Changing a minibinder against an Acinetobacter transglycosylase domain

Target, from an Acinetobacter baumannii transglycosylase SLT domain-containing protein: GIAKANNFAQIESLYGLPAGTLAALILQESGADAGARSPTGAIGLFQTTSVFRKQYGLNAKSSTEEIATAAAKDLSKHLADFGAMDKALMAYNAGAGGLRTYLKGGLSDSKRK

Starting binder, 83 residues: SDKEKLKETEKNLKELKKVLKGAPKKLDKKRYKRIKKRYSKKIKAFEKFAGELSVSLRLAVVTALLGPLRIAIRREKEEQDRQ

Computed backbone of the complex, before any changes:
Amino acid sequence: GIAKANNFAQIESLYGLPAGTLAALILQESGADAGARSPTGAIGLFQTTSVFRKQYGLNAKSSTEEIATAAAKDLSKHLADFGAMDKALMAYNAGAGGLRTYLKGGLSDSKRK
Amino acid sequence: SDKEKLKETEKNLKELKKVLKGAPKKLDKKRYKRIKKRYSKKIKAFEKFAGELSVSLRLAVVTALLGPLRIAIRREKEEQDRQ
Repeated sequence: GIAKANNFAQIESLYGLPAGTLAALILQESGADAGARSPTGAIGLFQTTSVFRKQYGLNAKSSTEEIATAAAKDLSKHLADFGAMDKALMAYNAGAGGLRTYLKGGLSDSKRK
Repeated sequence: SDKEKLKETEKNLKELKKVLKGAPKKLDKKRYKRIKKRYSKKIKAFEKFAGELSVSLRLAVVTALLGPLRIAIRREKEEQDRQ
């Protein structure tokens, strides 16, 4: 599948991410739909925005493996910053400021540690 | 324990569906359809593919969807109320 064809396991190992993390990210971001497009311009499996693509040197020629590598790098930074995978996934989706908004305004009884 | 995480995953998935199902009480048809389309797709994909994820990752994904859904509904409601 997509994970195997694009070396997700090697990428995860490189960035110290648990096995399966990139598959989890694409489920969250796009429902694993390579054609996904958000109202705000996020595109593809990893829902990259133009700002994200510029930050990580991505362009129209970038392979899925290259995009996955950038996503892994970004997510690993969030994991280091926030210490929990659910928080890191939220931070990938909305940035650190957006994460704090999600935690303040959207917290349920069961969502914590 | 894995058993506790699976139980919490099921609880959070039910809550996610409940929050989504309750959105028409707050949002007009057009705003609800946008939210429903996006989050129903993610829920369906999770249900289809979650078995390929570790127990810890299943919990992380479903939990990471819940907060953003609640905020998305709130933002749509606020925008609706401004019009």

In the starting model, the binder's second helix and the following loop lay against target Ala23, Ala24, Leu27, Gln28, Gly31 and Asp33. Its third helix ran from target Gly20 and Thr21 past Met85, Asp86, Leu89 and Met90 to Tyr102. All structures here were computed, and every binding outcome is a prediction from a modeled interface, not a measurement.

1. Relative to the starting design, Leu57Ile was predicted to bind about the same. Leu57, in the binder's third helix, had packed against target Gly20, Thr21, Ala24 and Met85. Isoleucine only brushed that patch, and binder Leu53 lost its packing too, so the contacts don't explain the tie. Leucine stayed.

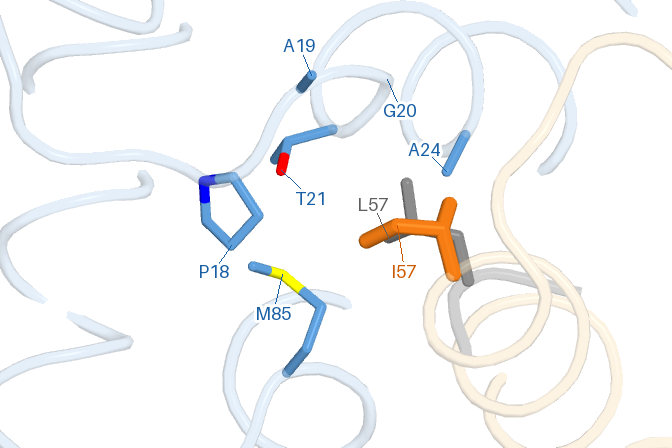
Leu57Ile, with the old side chain gray, the new one orange, and target residues including Gly20, Thr21, Ala24 and Met85 blue. In every panel, a dashed line is a polar contact in that particular model; a bond that most other predictions lack is treated as absent in the text.

2. Compared with the starting design, the binder carrying Ala60Met showed a large predicted loss of affinity. Ala60, a turn further along, had sat against target Met85 and Asp86. Methionine kept only Met85, while binder Leu57 lost target Ala24 and binder Ala64 lost Asp86. The longer side chain likely wedged the helix away.

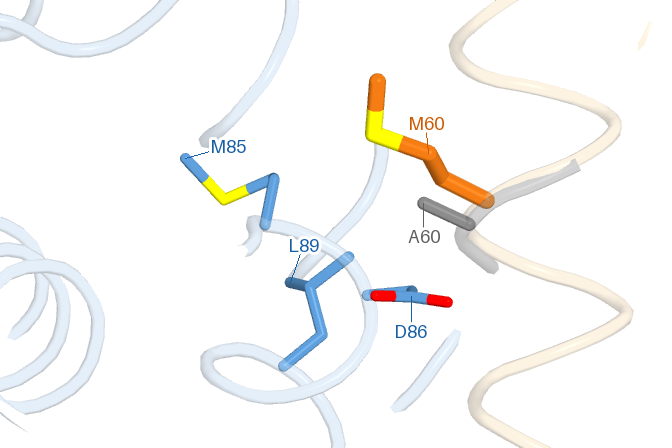
Ala60Met beside target Met85, Asp86 and Leu89.

3. Had Leu53Ile been adopted, the predicted hold on the target would have been about as tight. This binder loop residue went from covering target Ala23, Ala24 and Leu27 to covering just Ala24, while binder Val61 gained Gln28. A greasy side chain of the same size apparently sufficed, but leucine stayed.

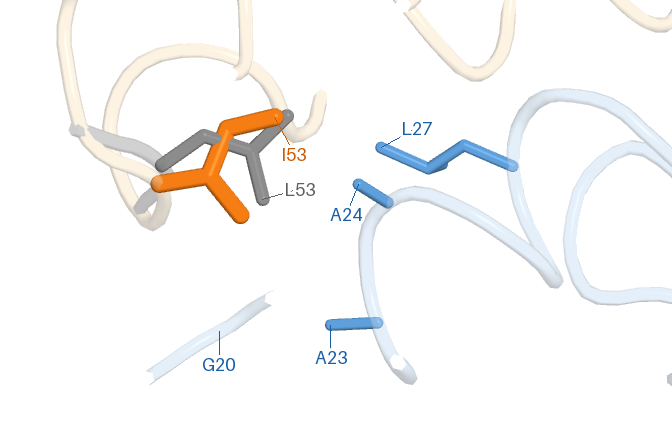
Leu53Ile near target Gly20, Ala23, Ala24 and Leu27.

4. Against the best design so far, still the original, Val61Ala was expected to bind far worse. Valine in the third helix had packed on target Ala24. Alanine merely grazed Ala24, Gln28 and Leu89, and binder Leu57 also lost Ala24. Removing two methyl groups seems to have left a hollow in the interface.

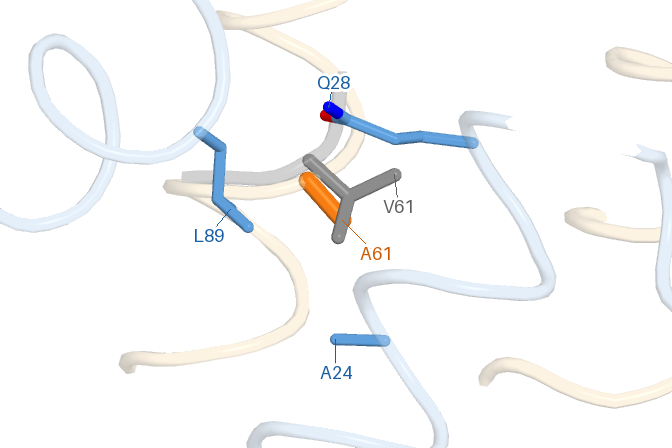
Val61Ala near target Ala24, Gln28 and Leu89.

5. The binder carrying Gly67Ser showed a predicted gain in affinity over the original. Glycine, midway along the third helix, had hardly reached target Tyr102 and Gly106. Serine packed against Tyr102 and hydrogen bonded to its backbone, which plausibly outweighed binder Pro68 losing target Met90. This became the best design so far, and later variants carried Ser67.

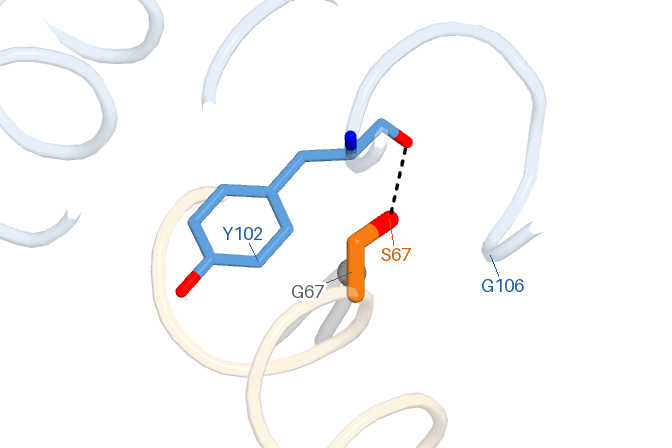
Gly67Ser beside target Tyr102 and Gly106.

6. With Leu53Phe, the target was predicted to be held more weakly than by the Ser67 design. The ring touched the same target Ala23, Ala24 and Leu27 as leucine, but its neighbors rearranged: binder Ala45 and Phe46 picked up Leu27, Phe49 lost it, and Leu57 lost target Thr21. I read this as too much bulk for the spot.

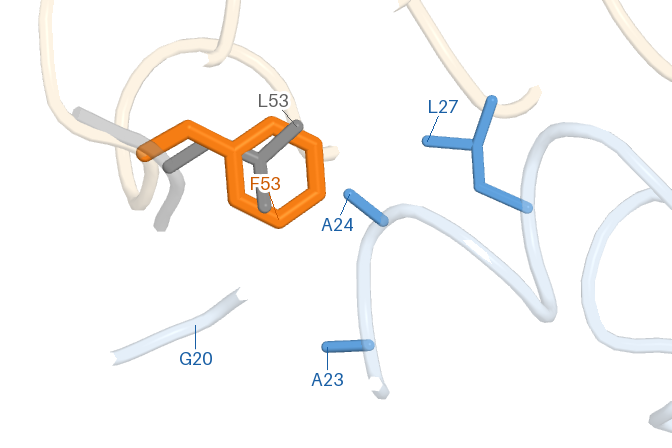
Leu53Phe against target Gly20, Ala23, Ala24 and Leu27.

7. Relative to the best design so far, Val61Glu was predicted to bind far worse. Glutamate gave up valine's packing on target Ala24 to touch Gln28 and hydrogen bond to its backbone. Binder Lys42 and Leu65 lost their packing on Gln28, and Leu57 lost Ala24. One hydrogen bond was probably poor payment for putting a charge where nonpolar packing had been.

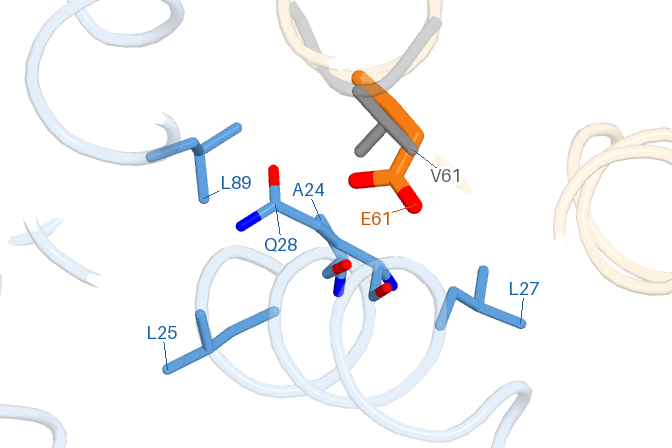
Val61Glu among target Ala24, Leu25, Leu27, Gln28 and Leu89.

8. In comparison to the best design so far, Ala64Ile brought a large modeled drop in affinity. Alanine had rested on target Asp86 and Leu89, whereas isoleucine reached Gln28, Leu89 and Met90. Earlier in the third helix, Leu57, Ala60 and Thr63 lost target Thr21, Met85 and Asp86, respectively. The branched side chain apparently won its own contacts by unseating its neighbors.

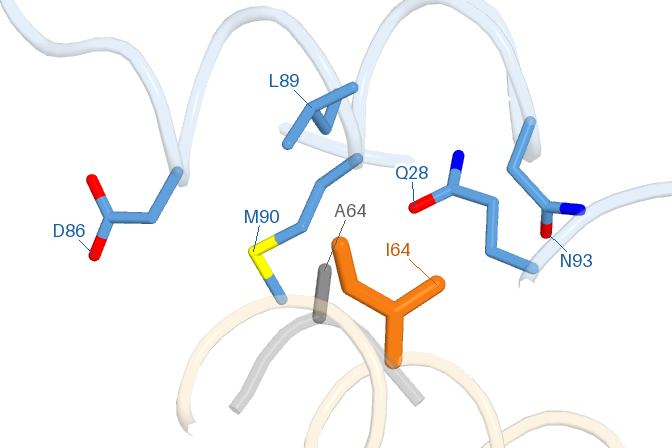
Ala64Ile among target Gln28, Asp86, Leu89, Met90 and Asn93.

9. Had Pro68Ala been adopted, the expected grip on the target would have been about equal. Proline in the third helix had packed on target Tyr102, while alanine only skimmed Asn93. Binder Ser67 gained target Met90 and Arg75 hydrogen bonded to the backbone of target Ala94, but Leu53 lost target Leu27. These shifts may have canceled out, and proline stayed.

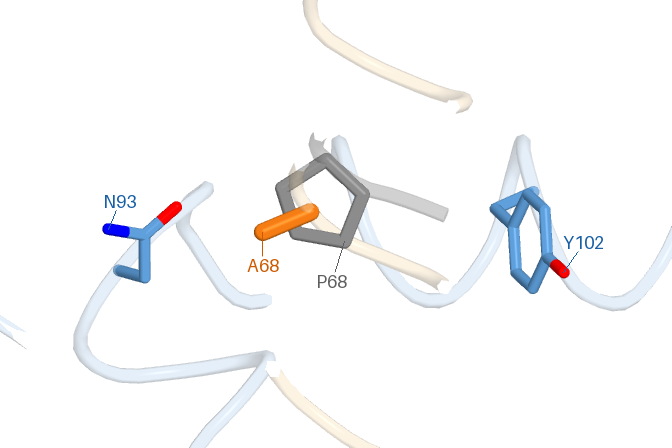
Pro68Ala near target Asn93 and Tyr102.

10. Next to the best design so far, Glu78His was expected to bind about the same. Neither side chain, near the end of the third helix, made lasting contact with the target. Binder Arg70 picked up packing and a backbone hydrogen bond with target Gly106, to no evident benefit, and the change was dropped.

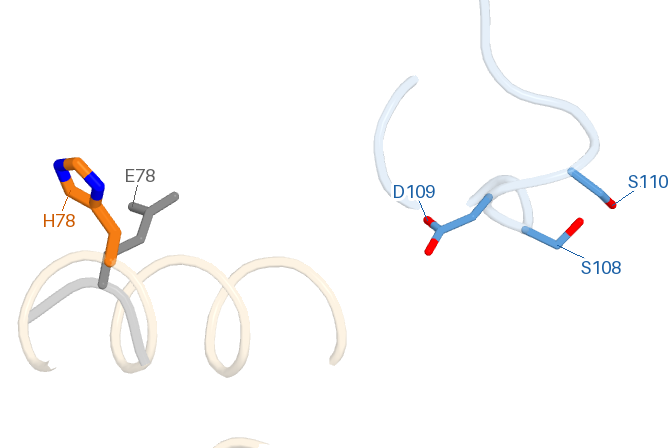
Glu78His with target Ser108, Asp109 and Ser110.

11. The binder carrying Glu78Asp showed essentially no change in predicted affinity from the best design so far. Aspartate kept the negative charge on a shorter side chain and, like glutamate, formed no stable target contact, so there was presumably little to gain or lose.

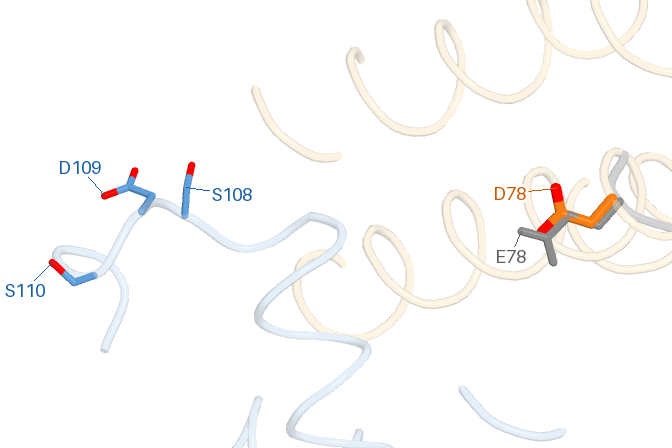
Glu78Asp with target Ser108, Asp109 and Ser110.

12. With Leu53Arg in place, the modeled hold was far weaker than that of the best design so far. Arginine kept target Ala23 but lost Ala24 and Leu27. Isoleucine had shed contacts here without penalty, so the likelier problem was a long, charged side chain on a nonpolar patch.

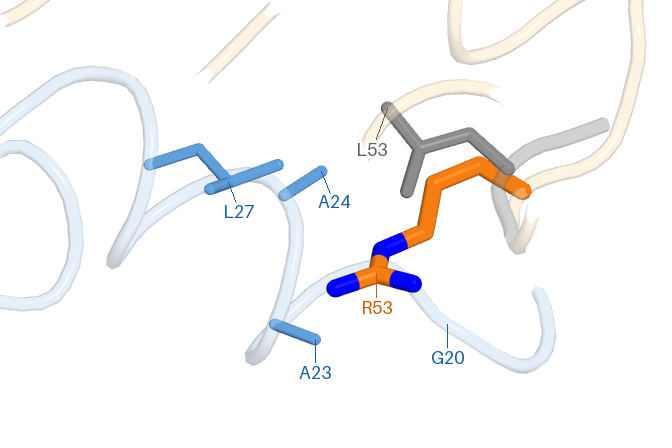
Leu53Arg near target Gly20, Ala23, Ala24 and Leu27.

13. Relative to the best design so far, Ala45Trp was predicted to bind much worse. Ala45, in the binder's second helix, had lain against target Gly31. Tryptophan kept that contact, hydrogen bonded to the Gly31 backbone and reached Ala32. Binder Phe46 gained target Leu27, but Leu53 lost both Ala23 and Leu27, suggesting that the large ring disturbed a close fit.

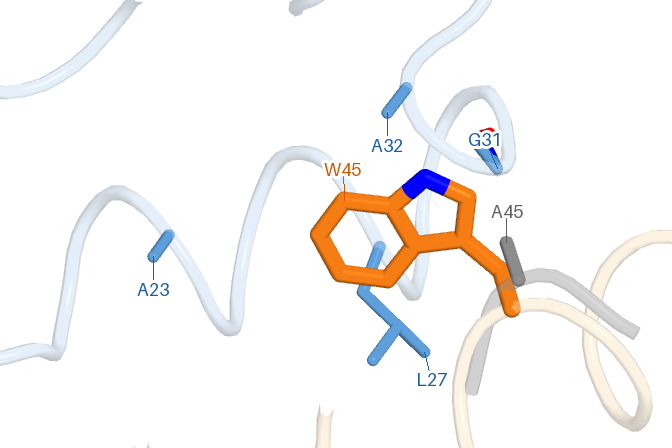
Ala45Trp near target Ala23, Leu27, Gly31 and Ala32.

14. Compared with the best design so far, the binder carrying Glu78Lys had about the same computed affinity. Reversing the charge produced no persistent target contact either, consistent with this position lying outside the working interface. Glutamate stayed.

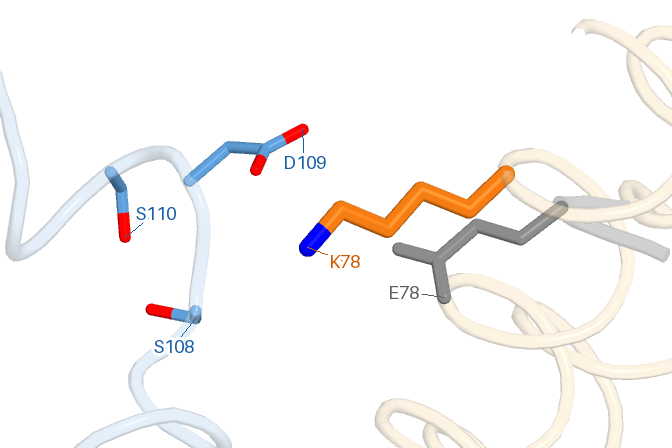
Glu78Lys with target Ser108, Asp109 and Ser110.

15. Had Ala60Ile been adopted, the target would have been held far more weakly, by prediction. Isoleucine retained alanine's contacts with target Met85 and Asp86, but binder Leu57 lost target Thr21 and Ala24, and Thr63 lost Asp86. As with methionine, extra volume here seems to have kept the helix from lying close.

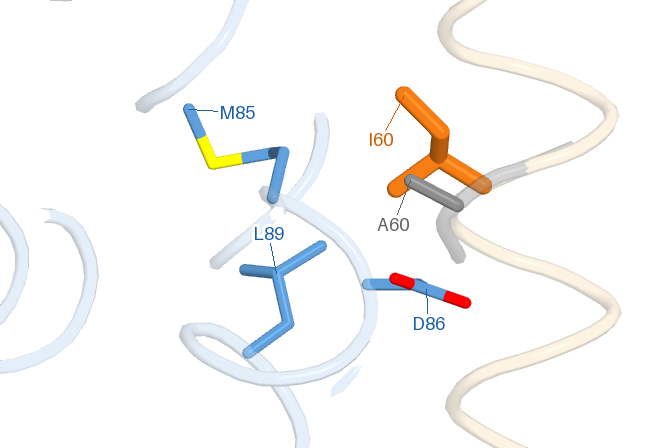
Ala60Ile beside target Met85, Asp86 and Leu89.

16. Relative to the best design so far, Pro68Asn was predicted to bind better. Asparagine traded proline's contact with target Tyr102 for packing on Asn93. Binder Ser67 gained target Met90, Ile71 gained target Ala94, and Arg75 hydrogen bonded to the Ala94 backbone. Alanine had also removed the proline and produced the Ser67 and Arg75 contacts without a gain, so the firmer contacts at Asn93 and Ala94 may have made the difference. Asn68 was carried forward with Ser67.

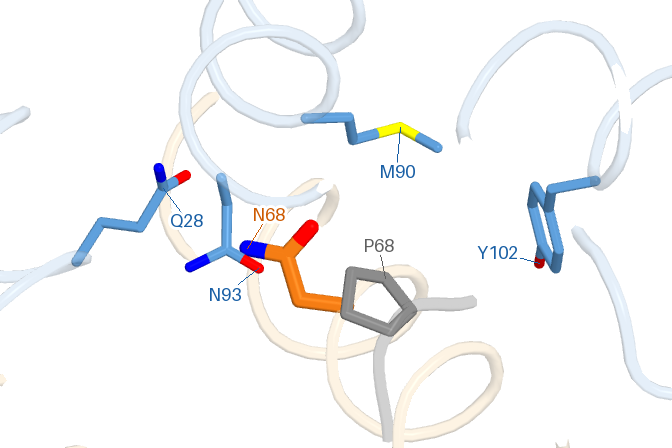
Pro68Asn among target Gln28, Met90, Asn93 and Tyr102.

17. In comparison to that design, the binder carrying Gly51Pro showed no real change in predicted affinity. Position 51, at the end of the second helix, had no consistent target contact as either residue. The stiffer backbone seemed to be tolerated, but glycine stayed.

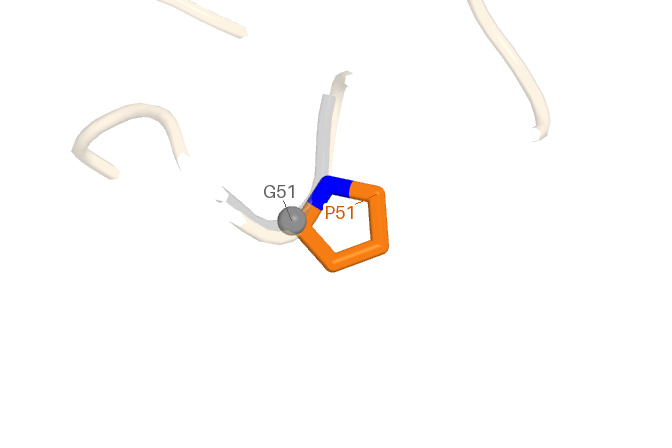
Gly51Pro, with no target residue close enough to be drawn.

The best design overall combined Gly67Ser and Pro68Asn. It had a confidently modeled interface and was predicted to bind far better than the start.

Final binder: SDKEKLKETEKNLKELKKVLKGAPKKLDKKRYKRIKKRYSKKIKAFEKFAGELSVSLRLAVVTALLSNLRIAIRREKEEQDRQ

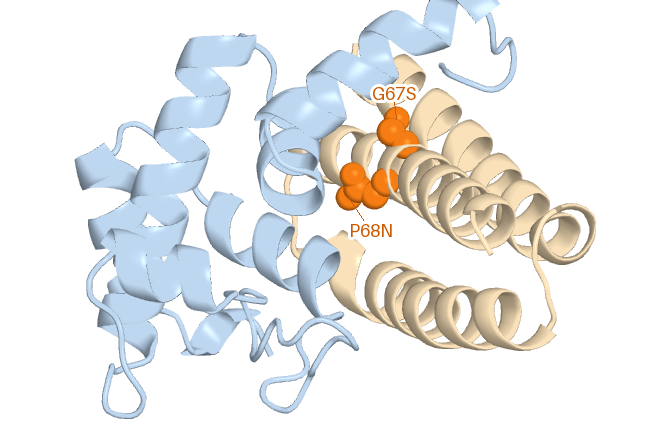
The final complex, with the target pale blue, the binder pale orange and the changed side chains as orange spheres.

For this target, the predictions favored a closely seated helix with a small, nonpolar face. Binder Ala60 and Ala64 fitted against target Met85, Asp86 and Leu89, and Ala45 against target Gly31. Every enlargement tried at those positions cost heavily, even when it added contacts. The target patch from Gly20 to Leu27 favored medium aliphatic side chains: leucine or isoleucine at binder positions 53 and 57, and valine at 61. The changes to avoid there were a charge at 53 or 61, phenylalanine at 53 and shrinking 61 to alanine.

The predicted gains came from small polar residues further along the helix, with binder Ser67 packing against target Met90 and Tyr102, and Asn68 against target Asn93. Serine's earlier hydrogen bond was not evident in the final model, so it may not be essential. Binder Ile71 and Arg75 extended the interface to target Ala94. Binder Lys41's salt bridge to target Asp33, Lys42's hydrogen bond to the Gln28 backbone and Phe49's packing on Leu27 were present in both the starting and final models, though those binder residues were never varied. The changes tried at positions 51 and 78 made little predicted difference.